Scientist: The target is diflavin flavoprotein A 1 from Planctomycetota, possibly just one domain of it, and the binder is a nanobody.

The target sequence is MSDGNGTFRDAIAAVLGRTPSGLYILVAGDGDGEQTGMLASWVQQASFDPPAVTVAVNKSRYLNDWLGKSPQVVLNLLGESQKQFLGHFGRGFEPGEAAFDGIATTQATNGLPALTDALGYLEGNVTGQVDAGDHMVYVVEITAAGHGEALSSERPWVHIRKNGFSY

The starting nanobody is QVQLQESGGGLVQAGGSLRLSCAASAAIDDLWAVGWYRQAPGKERAAAAAAVGEGYTYAADSVKGRFTISRDNAKNTVYLQMNSLKPEDTAVYYCAAKYSYDSDYRYWGQGTQVTVSS

Predicted starting complex, target first:
């Protein structure tokens, strides 16, 4: 990875890699009937009033263009038993691909699919964004939630990386 | 930047088998996903199979049970074992890779032709 004097970056990478995050499936639409889901780990609570989170999205993702057109999202919290979603959503989808085929969903009140097998889900709207470099950080105001059966009984997925400059 | 090189394509009779290889210029355990897309004549390119994350795999419904993807980290190579081939599997097969689950596939090989005769 680093081939030069990378002691500074190595020290940062070690600490960032041990910083735990959850895992979510971020669901969004293009405002014209297309919908997709992606695996996301950089989701953090940001406010109690209004309830809000941040979500970091790599600038290379077409989802950034979709969020500019339609700010509604669903965030599905994954538990430790949800490994099938890592393969399915971690593969990634091109625009127009059917991201939810074979996946049990319910319709959230904002019209987007929510995953019935998730621990729970949050509905929200993007209300702001900050350019963080190679990622855009969105502020999402939360407007509704749904509970999965295992919300209080299953451990949420805790994602720890080997290196804070990789996923 | 990673460079990807496919090999193993060719002509095969229906019912036969081929194994495609995708050699990567960087360690494949640093890549989040390495997969195979295929483009049949007159069709859009579509995902066929992928190795994702730590031991997860994807296979399109049209190839489930017939195609198996595997990794060899020591050789920096991903394999696609294709069994029970059908004429509709005829396509150019592309290896593609990404470093991140939240990014697009950015790295693509040149493609290898698979032709399945009836």
């Amino acid at each position: 990875m680093s081939d030069g004097n990378g002691t500074f970056r190595d020290a940062i990478a070690a600490v960032l890699g041990r910083t735990p995050s959850g895992l979510y499936i971020l669901v969004a639409g293009d405002g014209d009937g297309e919908q997709t889901g992606m695996l996301a780990s950089w989701v953090q609570q940001a406010s109690f009033d209004p309830p809000a989170v941040t979500v970091a999205v790599n600038k290379s993702r077409y989802l950034n263009d979709w969020l500019g057109k339609s700010p509604q999202v669903v965030l599905n919290l994954l538990g430790e038993s949800q490994k099938q979603f890592l393969g399915h959503f971690g593969r990634g989808f091109e625009p127009g691909e059917a991201a939810f085929d074979g996946i049990a969903t319910t319709q959230a009140t904002n019209g987007l699919p929510a995953l019935t097998d998730a621990l729970g889900y949050l509905e929200g709207n993007v209300t702001g964004q900050v350019d963080a470099g190679d990622h855009m950080v969105y502020v999402v105001e939360i407007t509704a939630a749904g509970h999965g059966e295992a919300l209080s009984s299953e451990r949420p997925w805790v994602h720890i990386r080997k290196n804070g400059f990789s996923y | 930047q990673v460079q990807l090189q496919e090999s193993g394509g060719g002509l095969v009779q229906a019912g036969g088998s081929l194994r495609l290889s995708c050699a990567a210029s960087a360690a494949i355990d640093d890549l989040w996903a390495v997969g195979w897309y295929r483009q049949a004549p007159g069709k859009e390119r579509a995902a066929a199979a992928a190795a994702v994350g730590e031991g997860y795999t994807y296979a399109a419904d049209s190839v489930k049970g017939r195609f198996t993807i595997s990794r060899d980290n020591a050789k920096n190579t991903v394999y696609l074992q294709m069994n029970s081939l059908k004429p509709e599997d005829t396509a150019v097969y592309y290896c593609a890779a990404k470093y991140s689950y939240d990014s697009d596939y950015r790295y693509w090989g040149q493609g290898t032709q698979v032709t399945v005769s009836s």

What is the site like, numbering sequentially along each chain?

Colleague: On the target, it includes a helical stretch from K83 to R91, a patch around L39, S41 and Y167, and a polar region around N58, R61 and Y62. The nanobody meets it with all three CDRs. The structures are computed, and every verdict on binding is a prediction from those models, not a measurement.

Scientist: Consider S to G at position 103 with Y to K at position 105, both in CDR3. Does that raise, lower or preserve predicted binding?

Colleague: It raises it greatly. Position 103 only grazes the target before and after. Binder Y105 hydrogen-bonds to the backbone of target R91, whereas K105 finds no steady partner. Elsewhere, binder K98 loses its backbone bonds to the target, while binder A47, Y56 and Y101 gain contacts with target R91, W157 and R61, respectively. The loop may settle differently, but neither substitution can take the credit alone. Both enter the baseline.

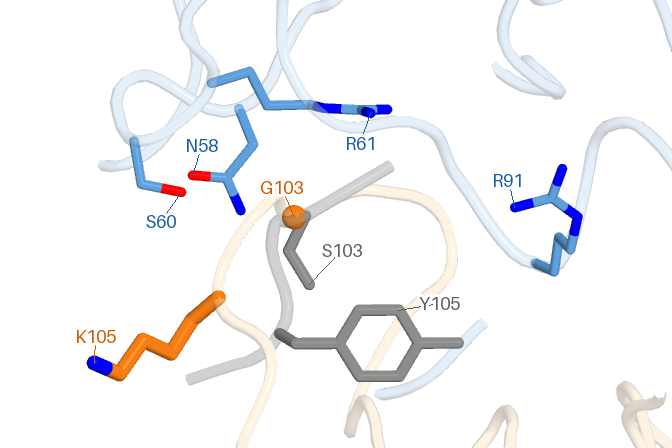
S to G at position 103 and Y to K at position 105, with old side chains gray, new ones orange, and target N58, S60, R61 and R91 blue. Only one of the repeated predictions is pictured each time, with dashes for its possible hydrogen bonds; the description keeps to bonds found in a majority of the models.

Scientist: Suppose someone swaps in Y to P at position 58 and K to Q at position 98. Is that an upgrade?

Colleague: No, a large predicted downgrade. In the baseline, Y58 in CDR2 rests against target H88 and R91, and K98 in CDR3 sits near the like charge of target R61. The new design cannot be placed reliably on the target, so its contacts are unknown. Proline removes an aromatic face and may distort the backbone, but either substitution could be responsible.

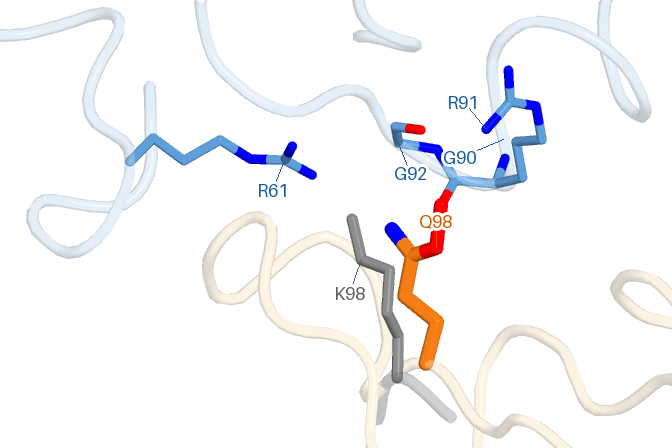
K to Q at position 98, with target R61, G90, R91 and G92.

Scientist: Does G to E at position 103 reduce binding?

Colleague: No, predicted binding increases, and this becomes the baseline. The glycine brushes target S60 and R61, and the glutamate brushes N58 and R61. A negative charge near that arginine may help, though no salt bridge appears and such light contacts explain little.

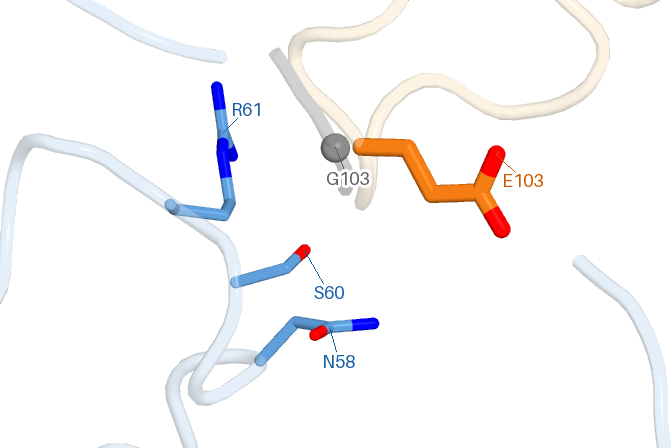
G to E at position 103, with target N58, S60 and R61.

Scientist: Say we engineer D to P at position 104. Gain, loss or no real change?

Colleague: A large predicted loss. This CDR3 aspartate lies against target R61 and Y62, forming a salt bridge with the arginine and a hydrogen bond to the tyrosine's backbone. Proline keeps neither bond and sits by target N58 and S60 instead. Losing that polar anchor probably accounts for much of the drop.

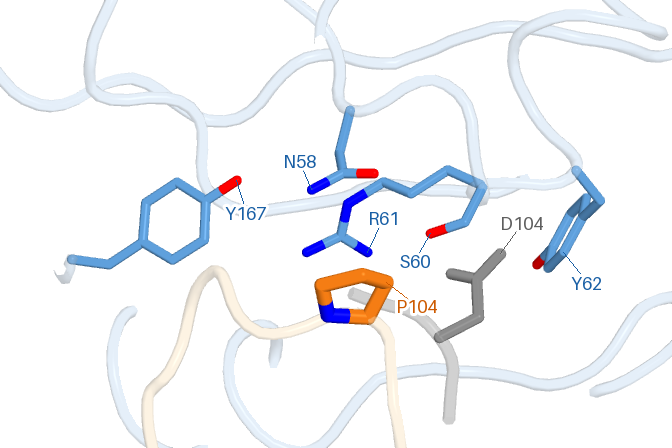
D to P at position 104, with target N58, S60, R61, Y62 and Y167.

Scientist: Before I put D to N at position 102 on the order sheet, does it hurt binding?

Colleague: No, it is predicted to be essentially neutral, so the baseline stands. Binder D102 hydrogen-bonds to target N58, H135 and Y167, while asparagine merely leans on Y167. Those bonds may add little overall, perhaps because they only repay the cost of taking a carboxylate out of water.

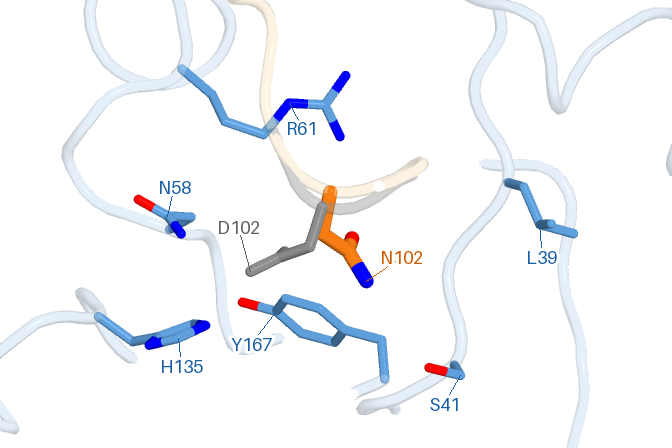
D to N at position 102, with target N58, H135 and Y167 among the neighbors.

Scientist: Does the variant with Y to W at position 101 lose affinity?

Colleague: No, predicted affinity is preserved. This CDR3 tyrosine nestles among target L39, S41 and Y167 and hydrogen-bonds to S41 and H159. Tryptophan gives up those bonds, keeps the backbone bond to target R61, and reaches L23 and G90. Its broader surface may compensate, but tyrosine stays in the baseline.

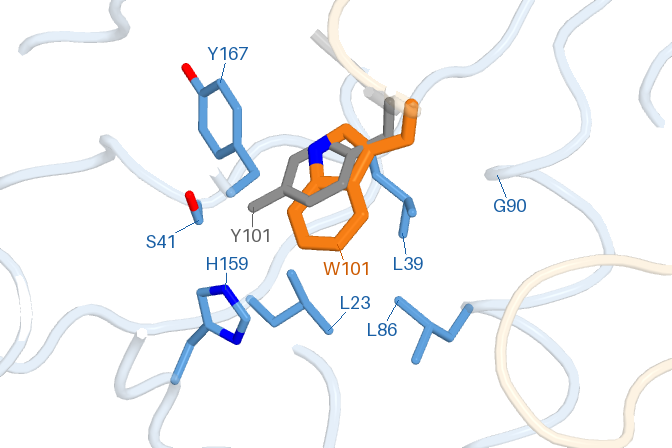
Y to W at position 101, with target L23, L39, S41, G90, H159 and Y167.

Scientist: Consider V to P at position 52 with Y to F at position 56, in CDR2. Does predicted binding rise, fall or hold?

Colleague: It falls. Proline touches target G87, G90 and R91 just as valine does, and phenylalanine keeps tyrosine's contacts with target K83, L86 and W157. The contacts don't explain the result. Proline might strain the loop, but the two effects can't be separated.

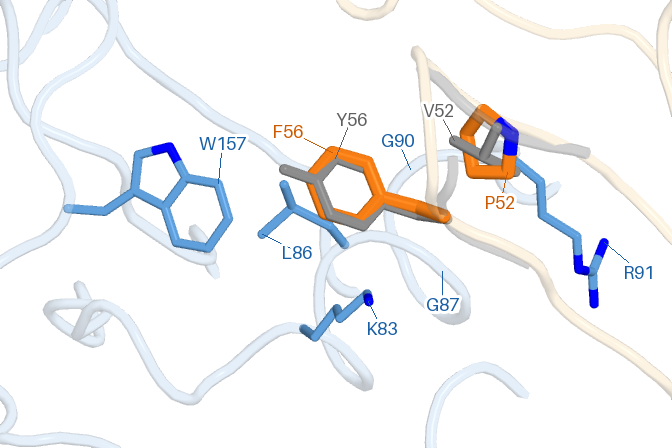
V to P at position 52 and Y to F at position 56, with target K83, L86, G87, G90, R91 and W157.

Scientist: Suppose we swap E to D at position 103. Would that be an upgrade?

Colleague: No, the prediction is more of a wash. The shorter aspartate hydrogen-bonds to target S60, where glutamate only skims N58 and R61. That fits the idea that charge matters more here than a particular contact. Glutamate stays.

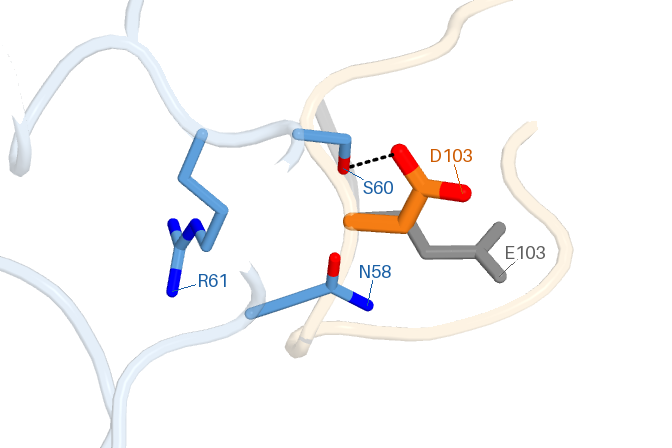
E to D at position 103, with target N58, S60 and R61.

Scientist: Does Y to Q at position 58, together with E to N at position 103, reduce binding?

Colleague: Yes, predicted binding drops sharply. Glutamine hydrogen-bonds to target R91 but lacks the ring that lies against H88 and R91. Binder N103 touches target N58 and carries no charge. Binder Y56 also slips off target K83 and L86. Both designs that replace binder Y58 fare badly, suggesting the ring matters, though each carries another substitution.

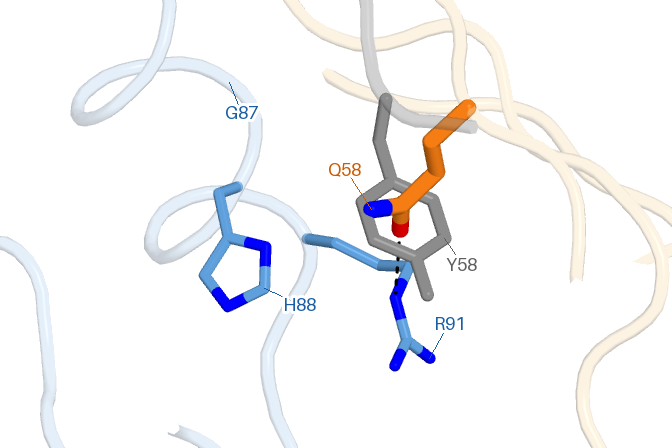
Y to Q at position 58, with target G87, H88 and R91.

Scientist: Say we build in S to W at position 100, in CDR3. Gain, loss or no real change?

Colleague: A large loss in predicted binding. Serine hardly meets target Y167, while tryptophan reaches F165 and S166. Binder E103 gains a salt bridge to target R61, but binder Y101 loses its contact with L39 and its bonds to S41 and R61. The bulky ring seems to dislodge its neighbor, costing more than the new contacts return.

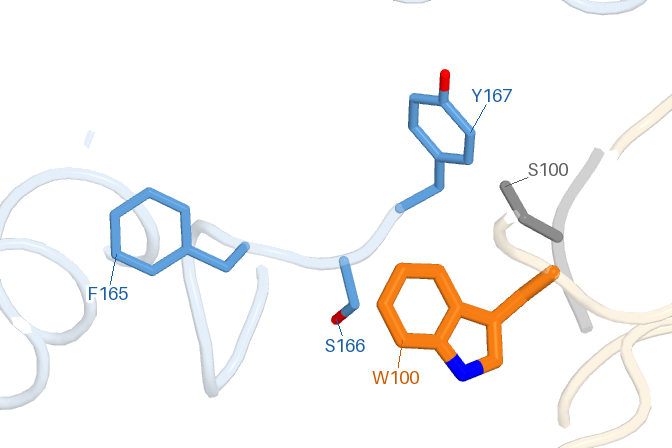
S to W at position 100, with target F165, S166 and Y167.

Scientist: Before I order Y to F at position 101, does it hurt binding?

Colleague: No, it is about neutral in the prediction, and the baseline is unchanged. Without the hydroxyl, the hydrogen bonds to target S41 and H159 vanish, but the ring still sits among L39, S41 and Y167. Taken with the tryptophan design, this suggests the aromatic surface matters more than the hydroxyl.

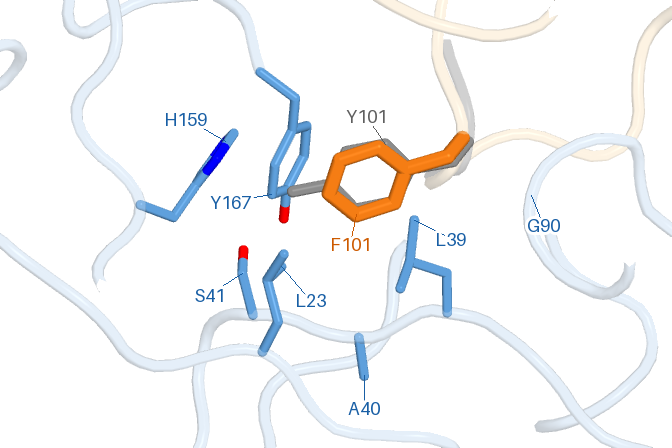
Y to F at position 101, with target L39, A40, S41, H159 and Y167.

Scientist: Does the variant with Y to D at position 56 lose affinity?

Colleague: No, modeled affinity holds, though it doesn't displace the baseline. Aspartate loses tyrosine's contact with target W157, still touches L86, and forms a salt bridge with K83. The charge pairing plausibly makes up for the missing ring.

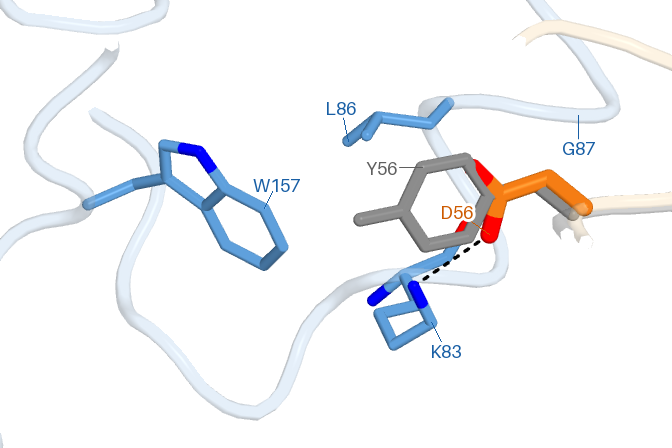
Y to D at position 56, with target K83, L86, G87 and W157.

Scientist: Consider D to Y at position 104. Does it raise, lower or preserve binding?

Colleague: It lowers predicted binding greatly. Tyrosine still lies against target R61 and Y62, and it adds a hydrogen bond to E94. But the salt bridge to R61 and the bond to the Y62 backbone are gone, as with proline. Filling the space apparently cannot replace the carboxylate.

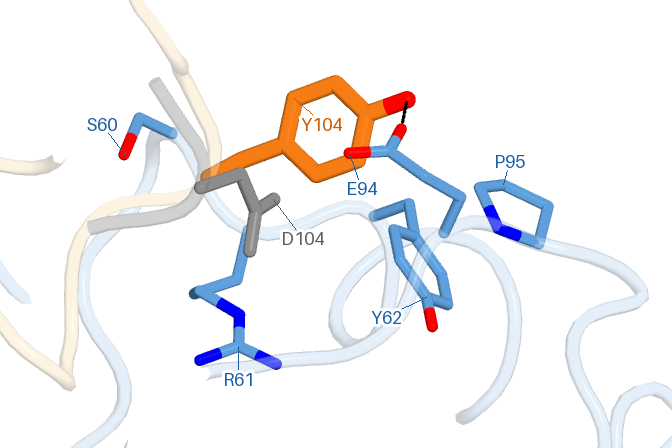
D to Y at position 104, with target S60, R61, Y62, E94 and P95.

Scientist: Suppose someone swaps in S to N at position 100. An upgrade?

Colleague: No, a predicted wash, so serine stays. Asparagine makes fuller contact with target Y167, with no other contacts changing. A modest polar side chain seems to fit where tryptophan is disruptive.

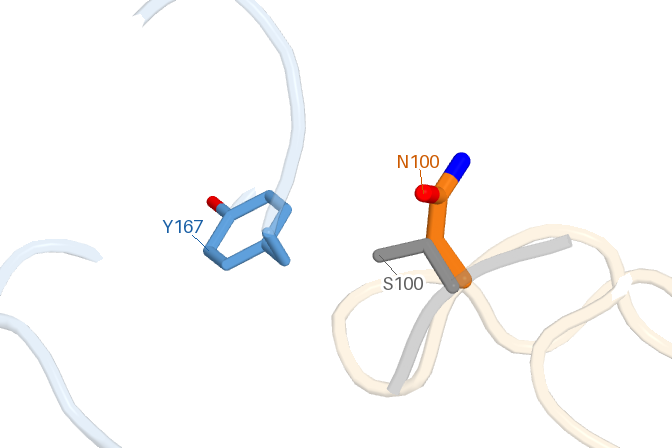
S to N at position 100, with target Y167.

Scientist: Does Y to R at position 56 reduce binding?

Colleague: Yes, it reduces predicted binding. Arginine loses tyrosine's contacts with target L86 and W157 and puts a positive charge beside K83. Aspartate also lacks the ring but offers the opposite charge, so repulsion with nothing to offset the lost packing is a likely explanation.

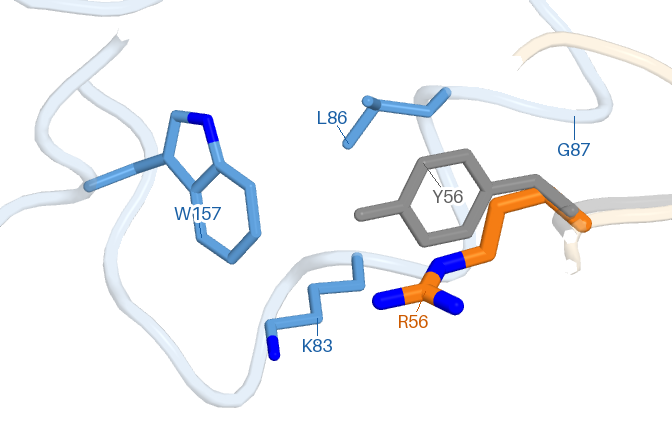
Y to R at position 56, with target K83, L86, G87 and W157.

Scientist: Say we engineer K to R at position 98. Gain, loss or no real change?

Colleague: A predicted gain, and it joins the baseline. Both side chains sit near positively charged target R61, but arginine also hydrogen-bonds to the backbone of target G90 and R91 and rests against R91. Its guanidinium group probably suits the free carbonyls at the helix end. Binder Y58 gains a hydrogen bond to R91 too, while binder Y37 loses its own.

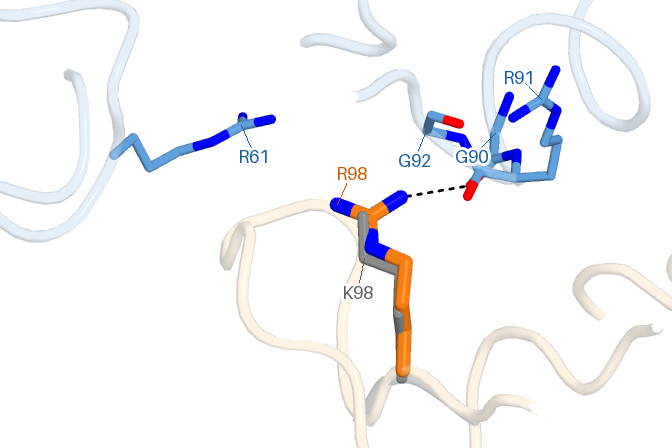
K to R at position 98, with target R61, G90, R91 and G92.

Scientist: Before I add V to N at position 52 to the order, does it hurt binding?

Colleague: Yes, predicted binding suffers badly. Valine fits against target G87, G90 and R91, whereas asparagine only brushes G87. Binder Y56 also leaves target K83 and L86, and binder Y58 leaves H88. The glycines leave a flat patch on the helix that seems to suit a compact nonpolar group better than an amide.

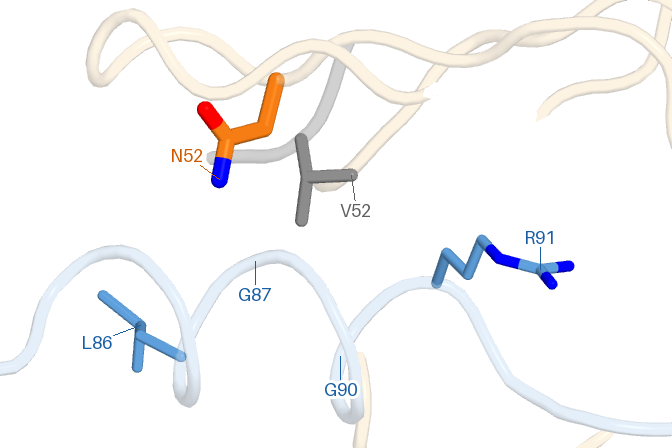
V to N at position 52, with target L86, G87, G90 and R91.

Scientist: Which design comes out best overall?

Colleague: The one carrying K to R at position 98, S to E at position 103 and Y to K at position 105. It is predicted to bind far better than the start, with a confidently modeled interface.

Its sequence is QVQLQESGGGLVQAGGSLRLSCAASAAIDDLWAVGWYRQAPGKERAAAAAAVGEGYTYAADSVKGRFTISRDNAKNTVYLQMNSLKPEDTAVYYCAARYSYDEDKRYWGQGTQVTVSS

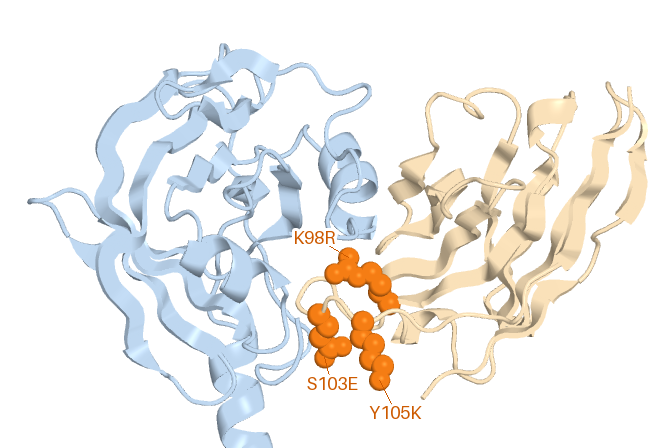
The final complex, with the target pale blue, the binder pale orange, and side chains that differ from the start as orange spheres.

Scientist: So what does this target want from a binder?

Colleague: Along the target helix, the predictions favor valine at binder position 52, arginine at 98 and, less certainly, tyrosine at 58. Position 56 accepts tyrosine or aspartate beside target K83. Near target R61, they favor aspartate at 104 and an acidic residue at 103. Position 101 takes any of the aromatics tried, and 102 tolerates asparagine. Binder W32 contacts target L39 and G90, and binder R106 forms a salt bridge with target E94, but neither is tested by substitution.

The predictions argue against bulk at 100, positive charge at 56, an amide at 52 and giving up the carboxylate at 104. Proline fares poorly wherever it appears, though in CDR2 it is never tried alone.